Shaping an antibody against a Mesorhizobium toxin-antitoxin repressor

A tyrosine, one residue from the end of the target sequence, marks this binding site. It lies in a loop beside hydrophobic strand residues, with charged side chains around the edges. The target is the cytotoxic translational repressor of a toxin-antitoxin stability system from Mesorhizobium ephedrae, possibly just one domain of it. All structures and effects on binding described here come from computer prediction, not from experiment.

Target sequence: MKEIAYSKAALKALMRMPANTAALIRSKIEQYAREPETLANNVKTLAGMDGVLRLRVGDWRVVFTETGDVVAIIRVAPRGGAYE

Starting antibody Fv: VH: EVQLVESGGGLVQPGGSLRLSCAASGFFIEFFTMHWVRQAPGKGLEWVASINVSFEKTSYADSVKGRFTISADTSKNTAYLQMNSLRAEDTAVYYCARGPGPVRRRYGKKMYWGQGTLVTVSS VL: DIQMTQSPSSLSASVGDRVTITCRASQSISNRLAWYQQKPGKAPKLLIYSASTLDSGVPSRFSGSRSGTDFTLTISSLQPEDFATYYCQQYRSAELTFGQGTKVEIK

Structure prediction before any mutation:
């Protein structure tokens, strides 16, 4: 399982959403770090930003990067609210 | 294309303050570490400060700790260096640089540099 | 912190000469070393990163090598545009450090 690191912006976003939504998002991030192929249909590269990925979780988008054994969570935002 | 444009340099008296800006284009600074590096007249390159932008983790050279603050504003895609309590030995060309980021290919493994902004500290 | 010891501090050479510049790191930096060329009034220009990877557009006469903590920049046949100051730089840590520079002058 890859290590997961959260930016301050990502943590703030998770703290401001309903607790059950934040828990779902965290669990999907952990699922990706453990078994990324199980979420392949939910992950895309952001246009024009090689190495920057987005994970879809319902109406939310998790923008992250992946280097070595680390999944770095940069932002968590509603659809249309991050790098679109 | 990656571009870094420094501004805010000028002439300032000892004990004064300046704020340098580094406007970035061609990439988003929050995926990178941003650096300030300076070069005094006739001298070599000296690292000043760094910020891992998305994690807001900073580091400073001993020569500037407590006097300089590096920061970033991702909404303006700009890094800053607040310089307080300036001394004559702070006189230098200040370069902004983009360091390693999350990408695994050559684009993310190398540094890009601005053209520099001159800071002169003199009475 | 990581100290970079660069030598020589200056050298004189003729067009066509083979030039070798060295840097030694005070501790392991893996291959996280870059070489830069700088001309007066200009920002440093990247030549080599990851110790031996030539940056795009850099002439093949430039090469870099690593042996443990010892790093070498070689110019196989010096050209008139190569008279400049050269710096090594480690980027293993966020606290970047540079060698003191090597000024390559025309003989």
């Amino acid at each position: 399982m890859k290590e997961i690191a959260y930016s301050k912006a990502a943590l703030k976003a998770l703290m401001r959403m309903p607790a059950n939504t934040a828990a779902l998002i965290r669990s999907k991030i952990e699922q990706y770090a453990r078994e990324p192929e199980t979420l392949a249909n939910n992950v895309k590269t952001l246009a024009g930003m090689d190495g920057v990925l987005r994970l879809r979780v319902g109406d939310w988008r998790v923008v992250f990067t992946e280097t070595g054994d680390v999944v770095a969570i940069i932002r968590v935002a509603p659809r249309g609210g991050a790098y679109e | 294309e990656v571009q870094l444009v420094e501004s805010g340099g000028g002439l300032v008296q000892p004990g004064g303050s300046l704020r340098l800006s580094c406007a970035a284009s061609g990439f988003f600074i929050e995926f990178f570490t941003m650096h300030w590096v300076r070069q005094a007249p006739g001298k070599g390159l000296e690292w000043v400060a760094s910020i891992n932008v998305s994690f807001e983790k900073t580091s400073y050279a001993d020569s500037v700790k407590g006097r300089f603050t590096i920061s970033a504003d991702t909404s303006k895609n700009t890094a800053y260096l607040q310089m307080n309590s300036l001394r004559a030995e702070d006189t230098a060309v200040y370069y902004c640089a983009r360091g390693p980021g999350p990408v695994r290919r050559r684009y993310g493994k190398k540094m890009y540099w601005g053209q520099g902004t001159l800071v002169t500290v003199s009475s | 912190d990581i100290q970079m010891t660069q030598s020589p501090s200056s050298l004189s050479a003729s067009v066509g000469d083979r030039v070798t510049i060295t840097c030694r790191a005070s501790q392991s930096i893996s291959n996280r070393l870059a070489w830069y060329q700088q001309k007066p009034g200009k920002a440093p220009k990247l030549l080599i990163y990851s110790a031996s990877t030539l940056d795009s557009g850099v002439p093949s006469r430039f090469s870099g090598s690593r042996s443990g903590t010892d790093f070498t920049l070689t110019i196989s046949s010096l050209q008139p545009e190569d008279f400049a100051t050269y710096y090594c730089q480690q980027y293993r840590s966020a606290e970047l450090t540079f060698g003191q520079g090597t000024k390559v002058e025309i003989k």

HC and LC denote the antibody's heavy and light chains, each numbered sequentially. At the start, HC F28 and F31 in CDR-H1 meet that tyrosine, target Y83, while HC E30 hydrogen-bonds to it and forms a salt bridge with target R75. In CDR-H2, HC F55 lies against the target's strands and HC E56 pairs with target K8. CDR-H3 reaches target D50, T65 and E66. Each design is built on, and compared with, the current lead, the best design up to that point.

Design 1. HC R105S, in CDR-H3, gives a predicted gain. The arginine forms a salt bridge with target D50, whereas the serine makes no steady contact. The contacts do not explain the improvement, though a small residue may be easier to accommodate beside this target loop. The swap enters the current lead.

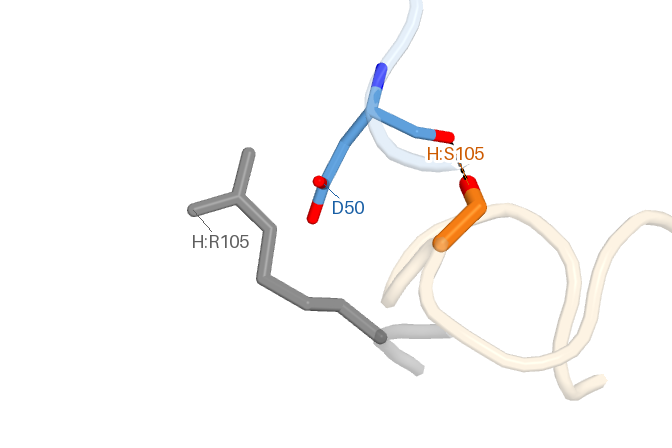
HC R105S near target D50, with the old binder overlaid on the new pose, the old side chain gray, the new one orange and target residues blue. The close-ups each come from a single predicted structure, whose polar contacts are dashed; a bond that most other predictions lack is treated as absent in the text.

Design 2. HC S54A, HC R106K and LC R32Y together leave predicted binding essentially unchanged. In CDR-H2, alanine rests on target I74 just as serine does. The other positions, in CDR-H3 and CDR-L1, have no steady target contact before or after. HC E30 stops packing against target Y83, at no evident net cost. None of the swaps is kept.

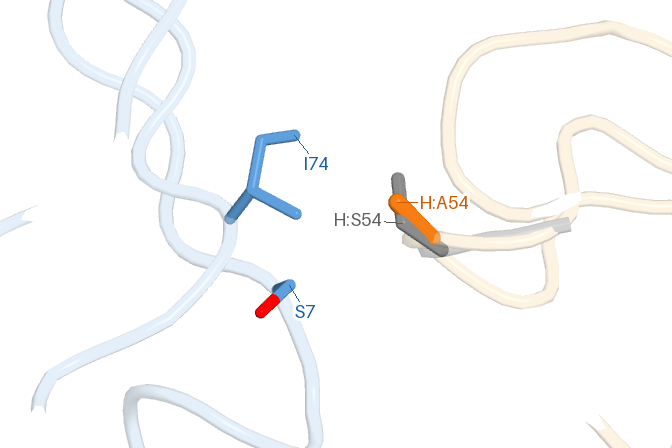
HC S54A with target S7 and I74.

Design 3. HC F31L, S54L and R104Q produce a large predicted loss. In the current lead, HC F31 sits among target M49, V52, V63, I74 and Y83, HC S54 touches I74, and HC R104 in CDR-H3 grazes D50 and G51. The variant cannot be placed reliably on the target, and no single swap can be blamed from this result.

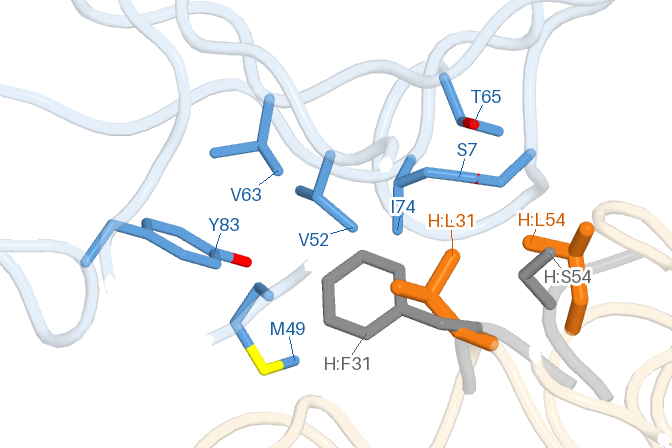
HC F31L and S54L with target S7, M49, V52, V63, T65, I74 and Y83.

Design 4. HC F31L alone also brings a large predicted loss, again without a dependable pose. Leucine is hydrophobic but smaller than phenylalanine and lacks its flat ring. In this background, the antibody seems to rely on the ring's broad reach across the target's hydrophobic patch. The current lead stands.

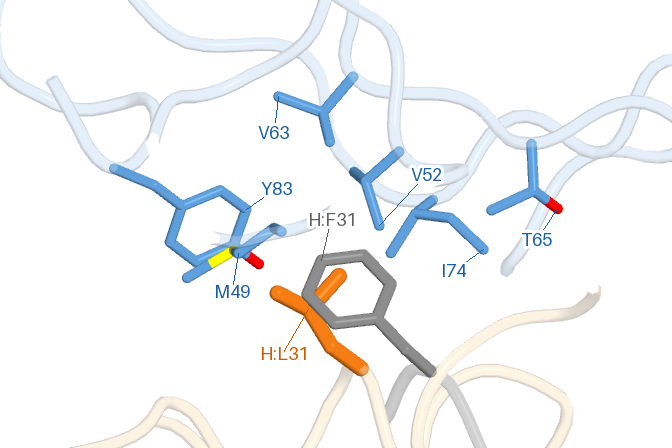
HC F31L with target M49, V52, V63, T65, I74 and Y83.

Design 5. HC S54A, G101L and K110R yield a predicted gain. HC A54 stays on target I74. In CDR-H3, HC L101 brushes target D50 and G51, where glycine makes no steady contact, and position 110 remains out of contact. Elsewhere, HC Y107 begins to pack against target D50, while HC E30 loses its packing on target Y83. A better-seated CDR-H3 is a plausible explanation, but the credit cannot be divided. All three swaps carry forward.

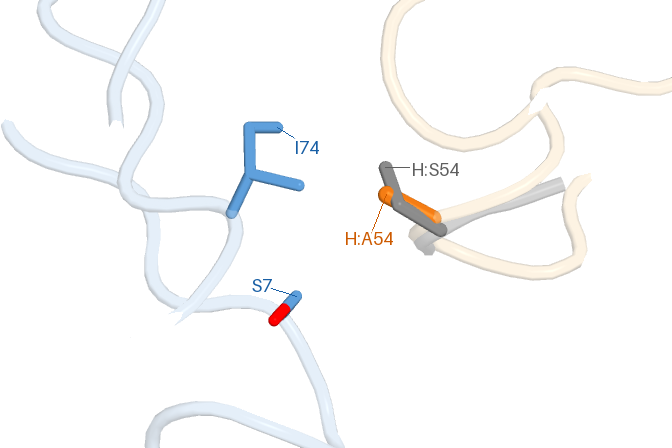
HC S54A alongside target S7 and I74.

Design 6. With HC F28K, F55W and V103S, the result is a large predicted loss. Beforehand, HC F28 lies against target M49 and Y83, HC F55 covers A5, Y6, S7, A72 and I74, and HC V103 in CDR-H3 lightly touches E66 and T67. Afterward, no trustworthy pose emerges. Adding charge on a nonpolar surface or enlarging a well-fitted ring could each be costly, but the effects are entangled.

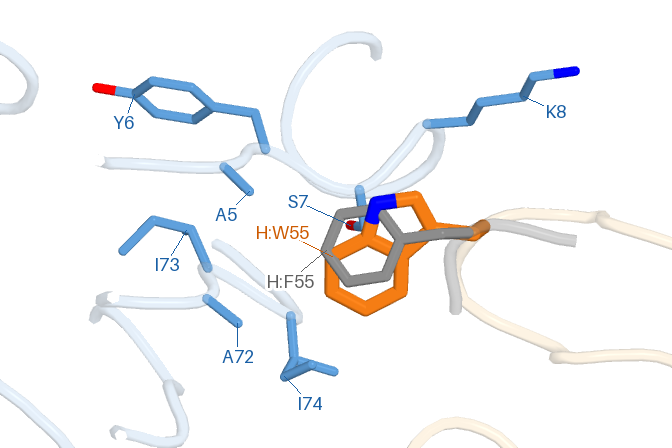
HC F55W with target A5, Y6, S7, K8, A72, I73 and I74.

Design 7. HC F55Y causes a large predicted loss. The swap adds only a hydroxyl to the ring lying on target A5, Y6, S7, A72 and I74, yet the binding arrangement becomes uncertain. This surface may offer neither room nor a hydrogen-bond partner for the extra atom, and tight space would also fit the tryptophan result. Phenylalanine stays.

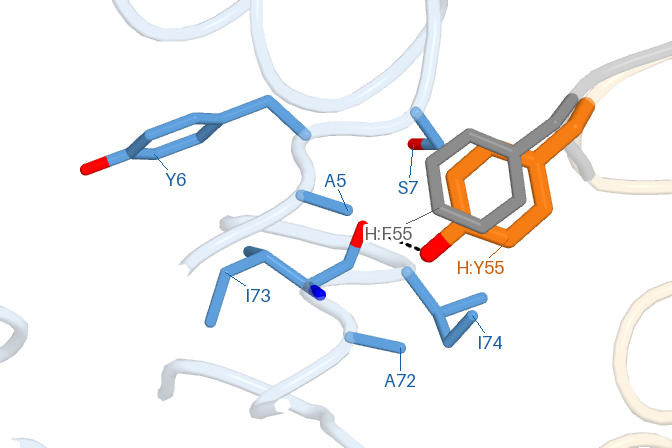
HC F55Y with target A5, Y6, S7, A72, I73 and I74.

Design 8. HC S105N registers a predicted loss. The serine now skims target D50 and G51, but asparagine holds no steady contact. HC L101 picks up target V52, while HC E30 loses its hydrogen bond to target Y83. Serine has outperformed both arginine and asparagine, suggesting that small size matters here, and it is retained.

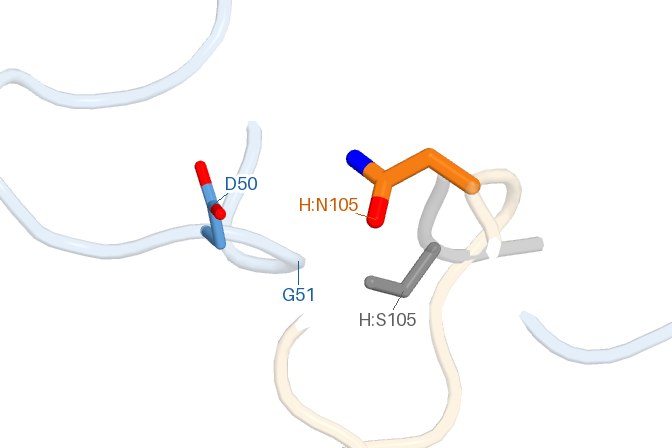
HC S105N with target D50 and G51.

Design 9. HC F31Q leads to a large predicted loss. The ring's packing against target M49, V52, V63, I74 and Y83 gives way to a complex that cannot be modelled with confidence. A polar amide is probably a poor match for this patch, since burying it sacrifices hydrogen bonds with water. The swap is discarded.

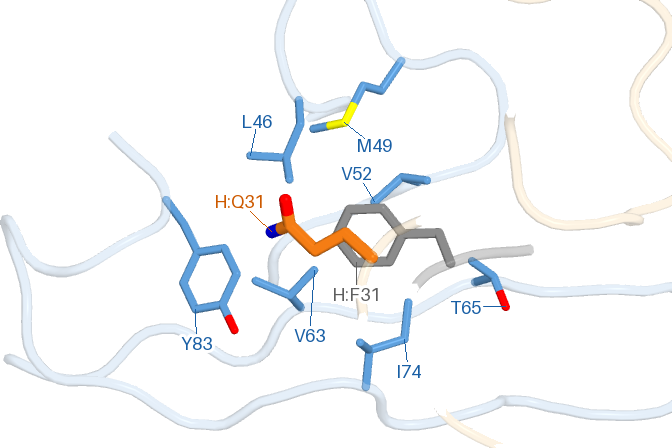
HC F31Q with target L46, M49, V52, V63, T65, I74 and Y83.

Design 10. HC F31L, tried on the current lead, delivers a predicted gain. Leucine keeps target V52 and Y83 and gives up M49, V63 and I74, so these contacts alone do not account for the benefit. The only difference from design 4 is the presence of HC A54, L101 and R110. Perhaps the added support from CDR-H3 makes the ring dispensable. The same swap can have opposite effects in different backgrounds, and this time it is carried forward.

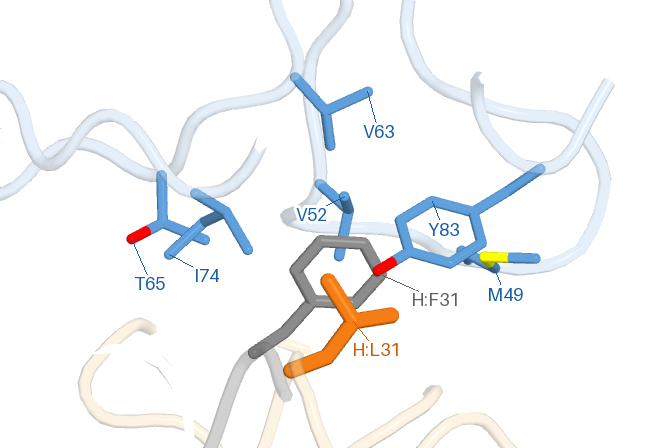
HC F31L shown against target M49, V52, V63, T65, I74 and Y83.

Design 11. HC Y107K, in CDR-H3, incurs a large predicted loss. Tyrosine packs against target M49 and D50, while lysine only grazes D50 and forms no salt bridge despite its opposite charge. New packing of HC L101 on target V52 and HC S105 on target D50 does not compensate. This loop appears to favor a broad ring over a flexible charged chain, so tyrosine remains.

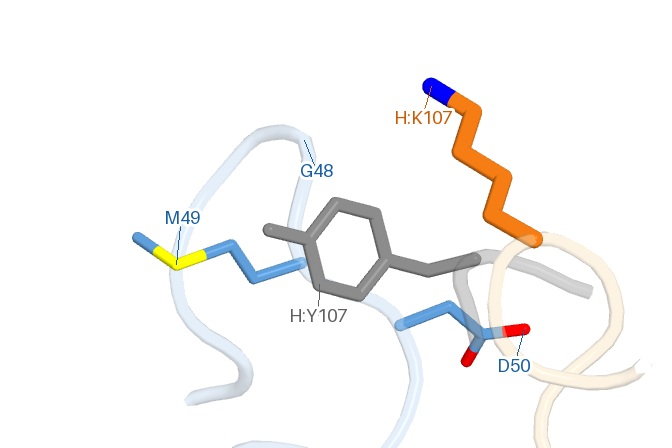
HC Y107K with target G48, M49 and D50.

Design 12. HC E30Y, L31Y and Y107H add up to a large predicted loss. HC Y30 keeps target I74 but loses the salt bridge to R75 and the hydrogen bond to Y83. HC Y31 spreads across the hydrophobic patch and hydrogen-bonds to the backbone of target Y83. HC H107 leaves target M49 and D50 for L53 and a backbone-to-backbone hydrogen bond with G51. The pose shifts, separating HC F28 from target Y83 and HC F55 from target I74. The new contacts apparently cannot replace the old, though no swap is isolated, and none is kept.

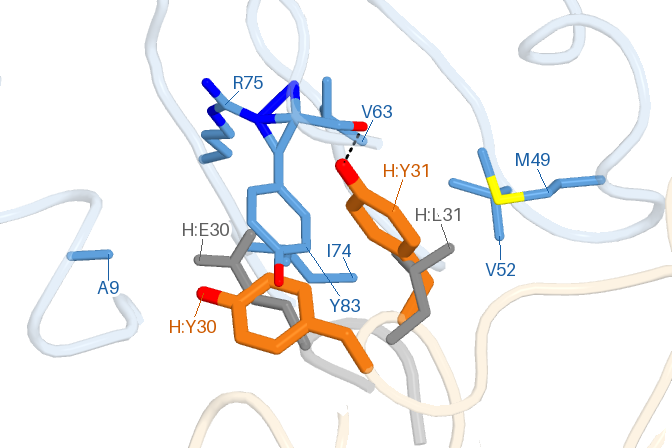
HC L31Y and E30Y with target A9, M49, V52, V63, I74, R75 and Y83.

Design 13. For HC R104W, the outcome is a large predicted loss. Arginine only brushes target G51, and tryptophan makes similarly faint contact with T65, E66 and T67. However, the antibody moves. HC L31 gains target M49 and I74, but HC F55 leaves I74, HC V103 leaves G51, and HC S105 loses a hydrogen bond to the D50 backbone. The bulky ring may disturb how its neighbors sit, and the current lead holds.

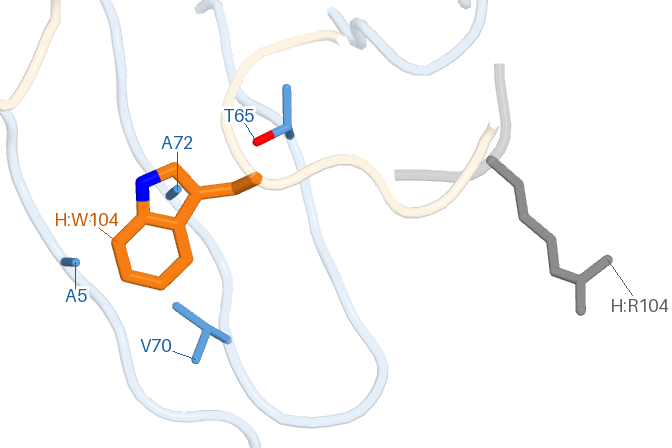
HC R104W with target A5, T65, V70 and A72, the old binder overlaid on the new pose.

Design 14. HC E30W results in a large predicted loss. Glutamate packs on target I74, pairs with R75 and hydrogen-bonds to Y83, whereas the tryptophan variant finds no credible pose. Like tyrosine in design 12, tryptophan adds bulk and removes the negative charge, which suggests that the carboxylate helps position CDR-H1. Glutamate stays.

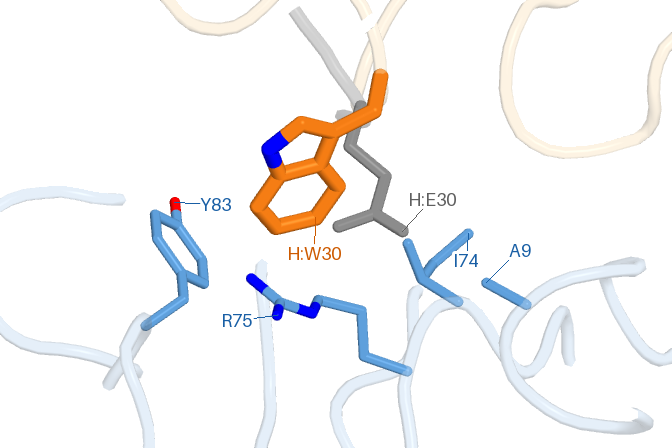
HC E30W with target A9, I74, R75 and Y83.

Design 15. HC F28Y makes no appreciable difference to predicted binding. Both rings lie against target M49 and Y83. Unlike HC position 55, this spot seems to have room for a hydroxyl, perhaps facing solvent. The current lead keeps phenylalanine.

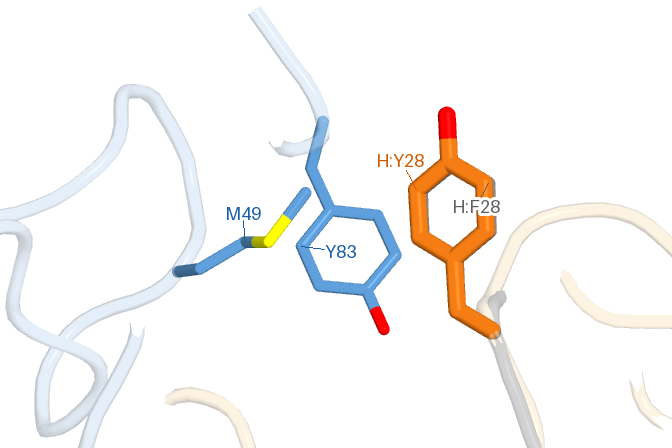
HC F28Y with target M49 and Y83.

Design 16. HC S105Y, R106Y and Y107S bring a large predicted loss. In the current lead, all three positions engage target D50. HC S105 hydrogen-bonds to its backbone, HC R106 offers a salt bridge and a backbone hydrogen bond, and HC Y107 packs on it and on M49. The variant has no reliable pose, probably because this whole grip is rewritten, although individual costs are unknown.

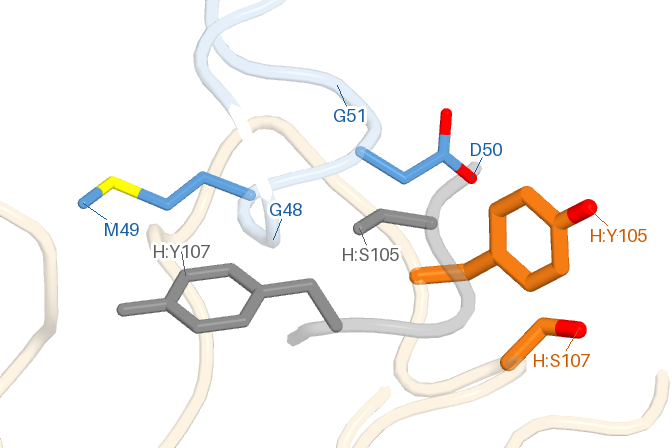
HC Y107S and S105Y with target G48, M49, D50 and G51, the variant overlaid on the earlier design's pose.

The best overall is design 10, carrying HC F31L, S54A, G101L, R105S and K110R with the LC unchanged. It shows a large predicted gain over the start, and its modelled interface is moderately confident.

Final antibody Fv: VH: EVQLVESGGGLVQPGGSLRLSCAASGFFIELFTMHWVRQAPGKGLEWVASINVAFEKTSYADSVKGRFTISADTSKNTAYLQMNSLRAEDTAVYYCARGPLPVRSRYGKRMYWGQGTLVTVSS VL: DIQMTQSPSSLSASVGDRVTITCRASQSISNRLAWYQQKPGKAPKLLIYSASTLDSGVPSRFSGSRSGTDFTLTISSLQPEDFATYYCQQYRSAELTFGQGTKVEIK

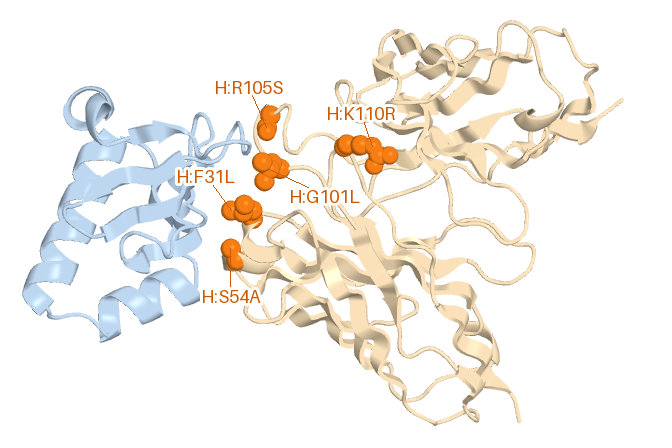
The whole final complex, with the target pale blue, the binder pale orange and side chains that differ from the start as orange spheres.

The predictions favor an interface carried by the heavy-chain loops. In CDR-H1, they favor phenylalanine or tyrosine at HC 28 against target M49 and Y83, and glutamate at HC 30 for target R75 and Y83. HC 31 needs a hydrophobic side chain against target V52 and Y83, with leucine preferred only once HC A54, L101 and R110 are present. In CDR-H2, a small HC 54 and phenylalanine at HC 55 suit the surface around target I74. HC E56 pairs with target K8 but is never varied. In CDR-H3, HC V103 rests on target G51 and E66, while a small serine at HC 105, arginine at HC 106 and tyrosine at HC 107 hold the target's M49–D50 loop.

The predictions argue against large aromatics at HC 30 or 104, glutamine at HC 31, even an added hydroxyl at HC 55, side chains larger than serine at HC 105, and lysine at HC 107.